The target is NrdH-redoxin from Euryarchaeota.

Target sequence: MVIKIFTLPNCPHCKILKDKIRSVGIPFKELDMEDPDCMTDLIMDGVYVKEGPVLFIDGRYYTHDQIFDKQNNLSQEISRIFDSWTKNL

Starting minibinder sequence: NNMGKVQKELAYYVKLFNELISKGLSSEEFEKLFKKSREEFLEFAKKRGYLPIGIRMMARVRERHLEKL

Computed backbone of the complex, before any changes:
Amino acid sequence: MVIKIFTLPNCPHCKILKDKIRSVGIPFKELDMEDPDCMTDLIMDGVYVKEGPVLFIDGRYYTHDQIFDKQNNLSQEISRIFDSWTKNL
Amino acid sequence: NNMGKVQKELAYYVKLFNELISKGLSSEEFEKLFKKSREEFLEFAKKRGYLPIGIRMMARVRERHLEKL
């Protein structure tokens, strides 16, 4: 599993996401959304966002509303991915 | 941050270039069409203050065309 988190400065949801992934124990790479190379790749891949975070898992992108539910917990989709990772070993 | 504003104004051109990549054109035919579209896009990006991102996008479009071949 390859995980990347695209973050912005002063981004509370970015911190929440990182803390949750760390608590599961999945390694990840943090990338700066303000880096022009990162911004270009997101745009070219059709990721149009006003805010972070953006989560990349094995070739797929997830935006804020796909990562979090209305209560700021991990969405059911993301929770299933993390649960699957822990069970497949 | 400017990500949302940039994305709205650039979305039209991203669609245009992804459609061009999807056609599976020969390199010669791709470059003819890409040159015209690139010139139009870079002028738009310059007027909007997005030229550095626009230049990086044009390199990425060519890269993705070559990968599809």

Every structure and binding outcome described here comes from computation, not from experiment.

## Step 1: V6M and R56L

Do V6M and R56L together help or hurt the starting design?

Result: They help predicted binding, and this variant becomes the template, the best design so far and the basis for further substitutions. In the binder's helix 1, Met6 grazes target Met39 and Ile43, where Val6 had no stable contact. In helix 3, Leu56 gives up arginine's salt bridge to target Asp37, keeps the packing on Pro36 and adds Thr40. Extra nonpolar contact may explain the gain, but neither substitution can be credited alone.

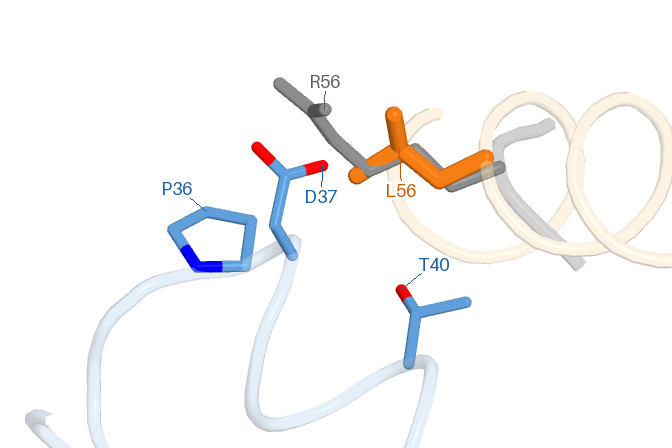
R56L beside target Pro36, Asp37 and Thr40, with the old side chain gray, the new one orange and target residues blue. Dashes in these pictures mark polar contacts in a single prediction; some don't hold up in repeat predictions, and the text doesn't count them.

## Step 2: R64Q

What is the net effect on binding when the template receives R64Q?

Result: A net loss in predicted binding, so the template stays. Binder Arg64, in helix 3, forms salt bridges with target Asp41 and Asp45. With glutamine, the binder cannot be placed reliably, probably because a neutral amide cannot replace that attraction between charges.

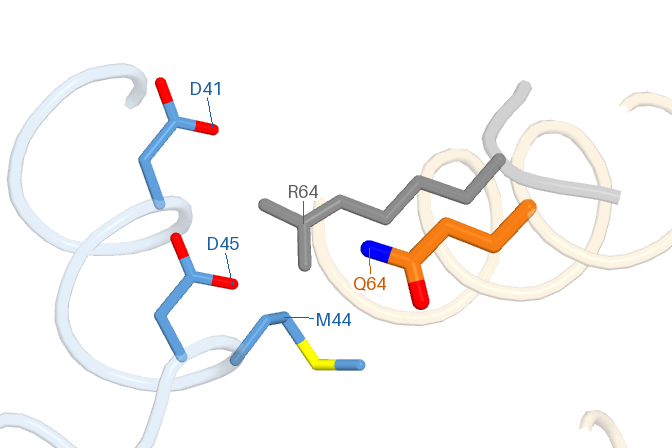
R64Q near target Asp41, Met44 and Asp45.

## Step 3: M3I

Can M3I be regarded as beneficial for engaging the target?

Result: No, it is predicted to be detrimental and is dropped. Binder Met3, early in helix 1, rests against target Met39, whereas Ile3 only brushes Val49. Binder Gln7 also loses its hydrogen bond to the backbone of target Val47. Branched isoleucine seems to lack methionine's reach.

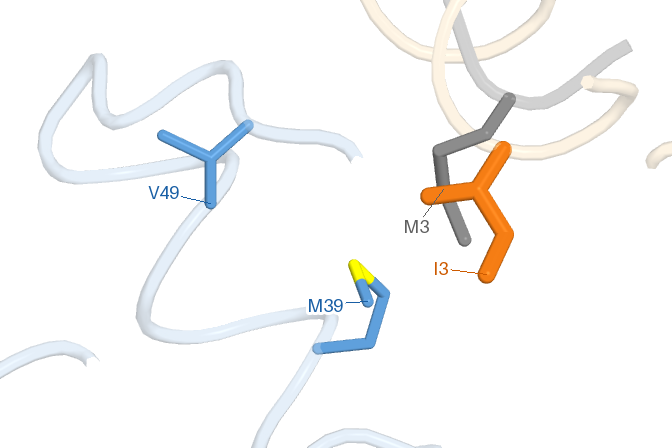
M3I with target Met39 and Val49.

## Step 4: V14A

Does V14A help or hurt?

Result: Neither. Predicted binding is about the same, and the template keeps Val14. Either side chain at this helix 1 position meets target Ile43 and Met44. Changes elsewhere may cancel out: for example, binder Ala11 gains contact with target Tyr48, while binder Gln7 loses its hydrogen bond to target Val47.

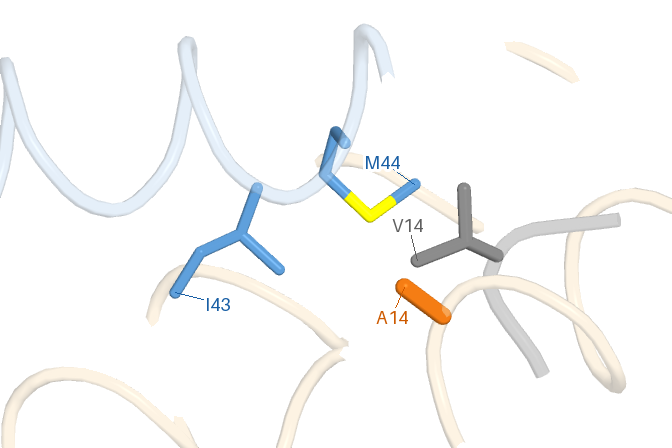
V14A beside target Ile43 and Met44.

## Step 5: R64P

What is the net effect of introducing R64P?

Result: A large loss in predicted binding, so Arg64 stays. The variant has no dependable bound arrangement. Proline cannot form arginine's salt bridges to target Asp41 and Asp45, and it may also distort helix 3, which would explain why it fares worse than glutamine.

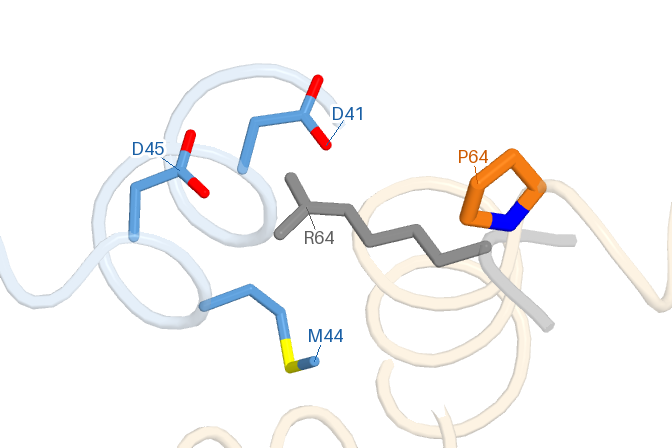
R64P laid onto the template's pose, near target Asp41, Met44 and Asp45.

## Step 6: L10Q

Is L10Q beneficial for engaging the target?

Result: No, it is strongly detrimental in the prediction and is discarded. Binder Leu10, in helix 1, lies against target Ile43, and glutamine leaves the binder's position uncertain. Burying a polar amide against this hydrophobic side chain is probably costly.

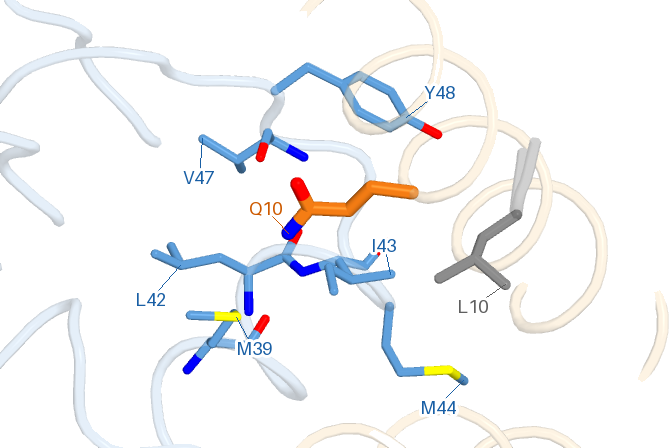
L10Q overlaid on the template's pose, among target residues including Met39, Ile43 and Tyr48.

## Step 7: R60D

Does R60D help or hurt?

Result: It hurts predicted binding badly, and the template is unchanged. Binder Arg60, in helix 3, pairs with target Asp37 and Asp41 and leans on Met44. No convincing complex emerges with aspartate, whose negative charge is likely to repel those acidic residues.

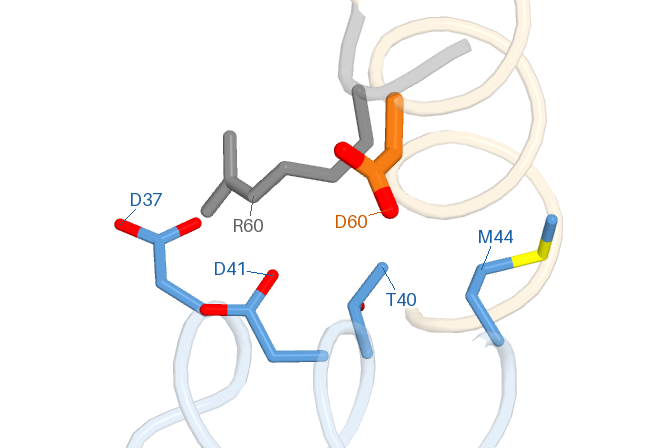
R60D with target Asp37, Thr40, Asp41 and Met44.

## Step 8: L10I

What is the net effect on binding of L10I?

Result: A net loss in computed binding, so Leu10 remains. Leucine packs against target Ile43, while isoleucine only skims Ile43 and Tyr48. Binder Met3 also shifts from target Met39 to Lys50. Staying hydrophobic costs less than glutamine does, but side-chain shape appears to matter too.

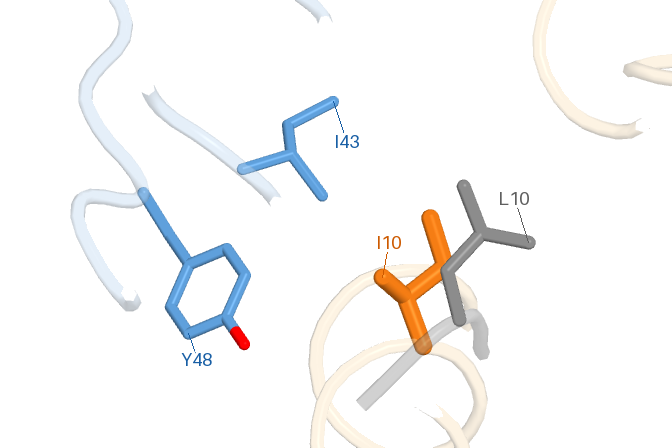
L10I beside target Ile43 and Tyr48.

## Step 9: M57Y

Can M57Y be regarded as beneficial?

Result: No, it is predicted to be highly detrimental and is not kept. Binder Met57, in helix 3, nestles against target Ile43 and Met44. With tyrosine there is no trustworthy placement, suggesting that a bulky, rigid ring cannot fit where flexible methionine does.

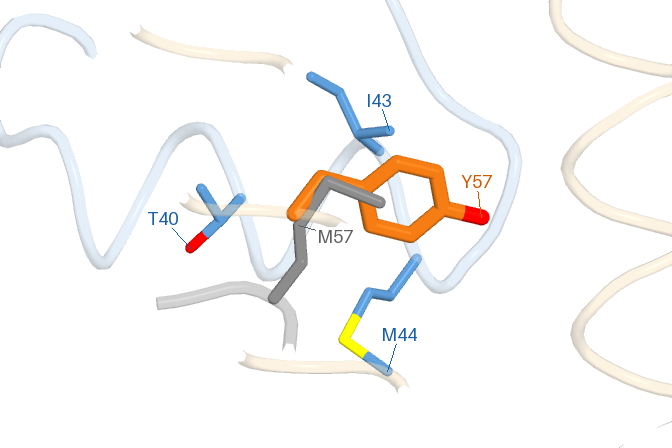
M57Y with target Thr40, Ile43 and Met44.

## Step 10: G54A

Does G54A help or hurt?

Result: Neither, according to the prediction, and the template retains Gly54. Neither residue at this helix 3 position makes lasting contact with the target. Alanine generally suits a helix better than glycine, but that brings no evident benefit here.

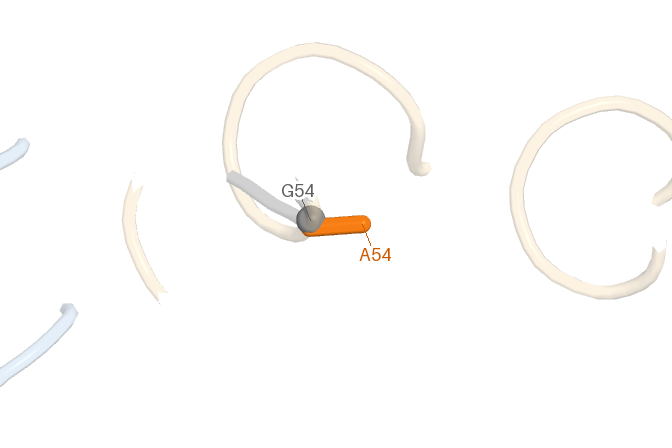
G54A, with no target residue close enough to draw.

## Step 11: G4Y

What is the net effect when the template is altered by G4Y?

Result: A large gain in predicted binding, and this variant becomes the template. Binder Gly4, in helix 1, has no stable target contact, whereas Tyr4 lies against target Tyr48, Val49 and Lys50. Binder Asn1 also gains a hydrogen bond to the backbone of target Lys50. The broad ring plausibly anchors the start of the helix to this target loop.

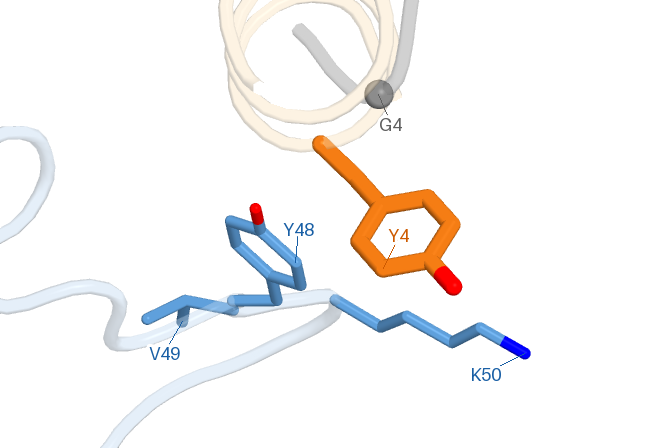
G4Y beside target Tyr48, Val49 and Lys50.

## Step 12: Y4D

Is Y4D beneficial for engaging the target?

Result: No, it is very detrimental to modelled binding, and Tyr4 stays. Binder Asp4 touches and hydrogen-bonds to target Tyr48 but loses Val49 and Lys50, and binder Asn1 loses its hydrogen bond. A small polar group apparently cannot make up for the ring's wide packing surface.

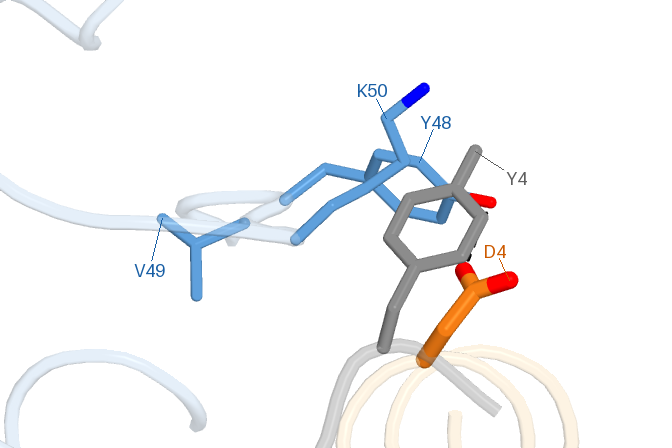
Y4D with target Tyr48, Val49 and Lys50.

## Step 13: A59Q

Does A59Q help or hurt?

Result: It hurts predicted binding and is set aside. Binder position 59, in helix 3, makes no consistent target contact as either alanine or glutamine, so the contacts do not explain the loss.

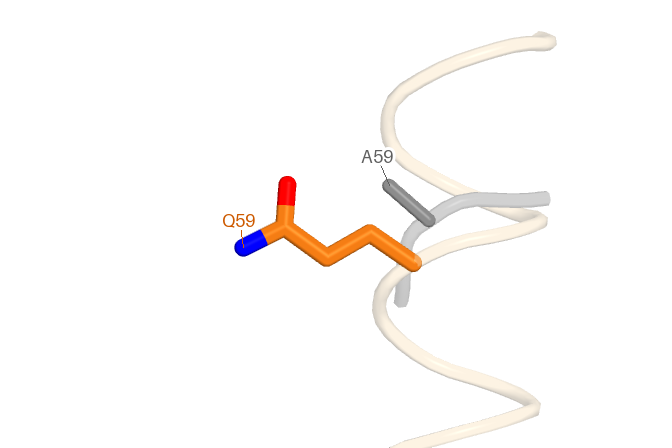
A59Q, with no target residue near enough to show.

## Step 14: M3Q and R64N

What is the net effect of combining M3Q with R64N?

Result: A large loss in predicted binding, and neither is kept. Binder Met3 contacts target Met33, Met39 and Leu42, while Gln3 retains only Met39. Binder Asn64 trades arginine's salt bridge with target Asp45 for a glancing touch on Met44. Both the reduced packing and the missing charge may contribute, but this step cannot separate them.

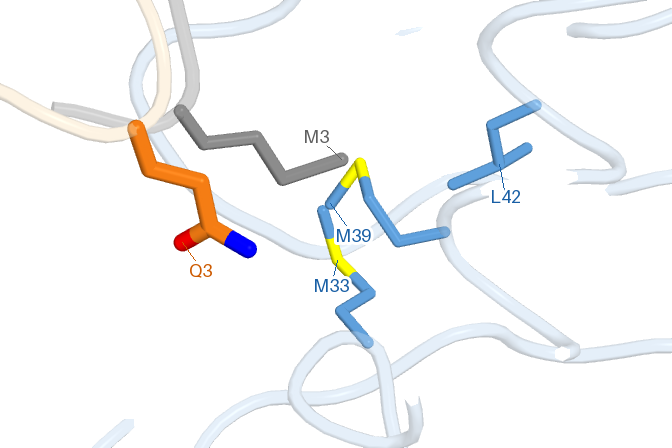
M3Q near target Met33, Met39 and Leu42.

## Step 15: V61K

Can V61K be regarded as beneficial?

Result: No, it is expected to be severely detrimental, so Val61 remains. This helix 3 residue sits against target Met44, and the lysine variant cannot be positioned with confidence. A long, charged side chain is probably a poor match for this nonpolar contact, despite the acidic target residues nearby.

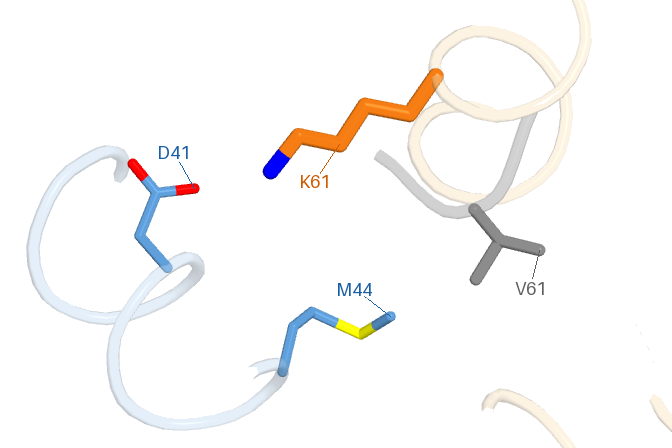
V61K laid onto the template's pose, beside target Asp41 and Met44.

## Step 16: Y4D and L56D

Do Y4D and L56D together help or hurt?

Result: They greatly hurt predicted binding, and the template stands. Binder Tyr4 covers target Tyr48, Val49 and Lys50, and binder Leu56 meets target Pro36 and Thr40. With both aspartates, no reliable complex is modelled. Binder Asp56 might repel target Asp37, but Y4D is already very damaging alone, so the share of L56D is unknown.

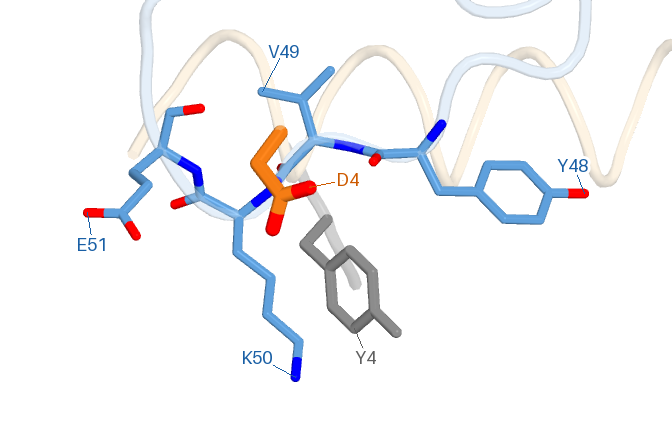
Y4D overlaid on the template's pose, with target Tyr48, Val49, Lys50 and Glu51.

## Step 17: N18M

What is the net effect on binding of N18M?

Result: A net loss in predicted binding, so Asn18 stays. This helix 1 asparagine hydrogen-bonds to the backbone of target Met44, whereas methionine can only pack against that residue. Binder Leu10, Ile53 and Leu56 also lose contact with target Ile43, Met39 and Thr40, respectively. The hydrogen bond may help seat the wider interface.

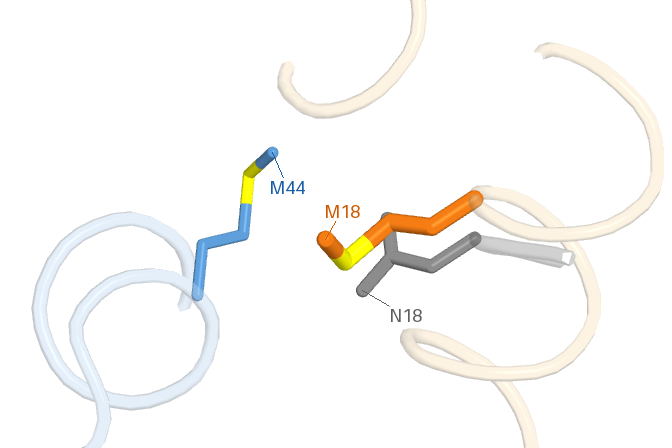
N18M near target Met44, with the old binder laid onto the new pose.

## Step 18: V14A

On the current template, is V14A beneficial?

Result: Yes, it is predicted to be highly beneficial, and the variant becomes the template. Binder Ala14 meets target Ile43 and Met44 just as valine does, so the contacts do not explain the gain. The substitution is neutral in step 4, and the two templates differ only by G4Y. Perhaps the smaller side chain lets helix 1 settle better once Tyr4 holds its end.

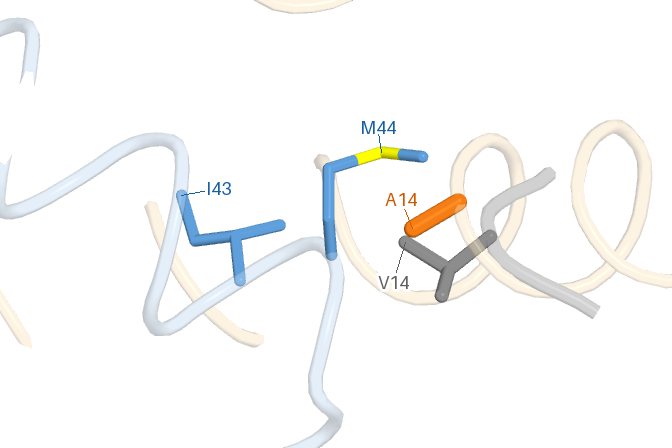
V14A with target Ile43 and Met44.

## Step 19: M58I

Does M58I help or hurt?

Result: Neither. Computed binding is about the same, and the template keeps Met58. Neither side chain at this helix 3 position engages the target steadily, which may be why the swap is tolerated.

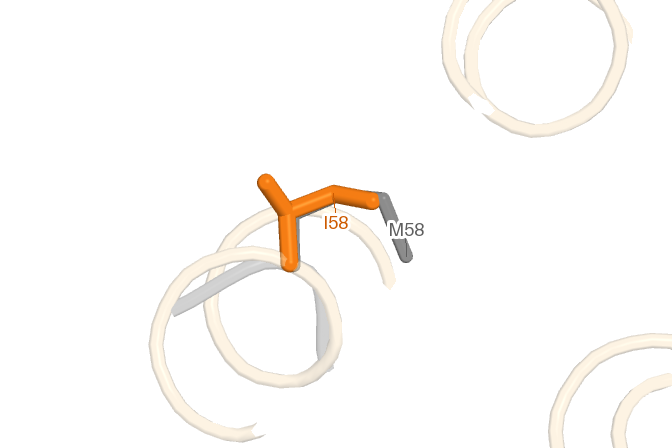
M58I, with no target residue within drawing range.

## What this target wants

The best design overall comes from step 18 and carries G4Y, V6M, V14A and R56L. Its predicted binding is far better than that of the starting design, and its interface is modelled with confidence.

Final sequence: NNMYKMQKELAYYAKLFNELISKGLSSEEFEKLFKKSREEFLEFAKKRGYLPIGILMMARVRERHLEKL

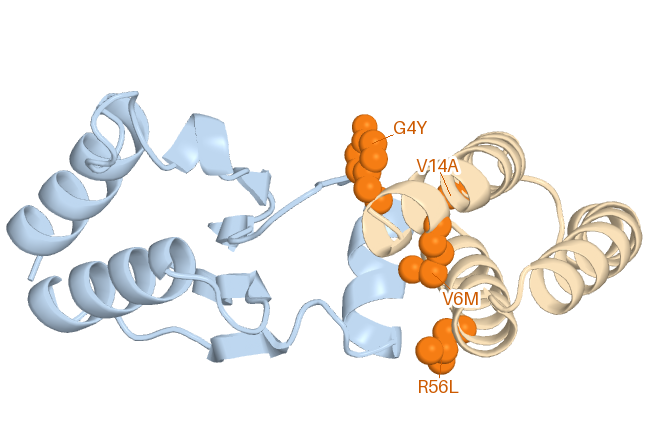
The whole final complex, with the target pale blue, the binder pale orange and side chains that differ from the start as orange spheres.

The predictions favor a closely fitted hydrophobic center against target Ile43 and Met44. On the binder, that means leucine at 10, flexible methionine at 57, compact valine at 61 and, once Tyr4 is present, alanine at 14. Binder Asn18 adds a hydrogen bond to the target backbone.

At the start of helix 1, they favor a long nonpolar side chain at position 3, reaching target Met33 and Met39, and an aromatic ring at 4, covering the target loop from Tyr48 to Lys50. Binder Asn1 and Gln7 also hydrogen-bond to this loop, though neither is varied. Binder Met6 and Leu56, favored as a pair, extend the packing around target Met39 and Pro36. Along helix 3, arginines at 60 and 64 are preferred opposite target Asp37, Asp41 and Asp45.

The predictions argue against removing or reversing those positive charges, placing proline at 64, or putting glutamine at 10, lysine at 61 or aspartate at 4. Hydrophobicity alone is not enough, either: isoleucine at 3 or 10, methionine at 18 and a tyrosine ring at 57 are all expected to weaken binding.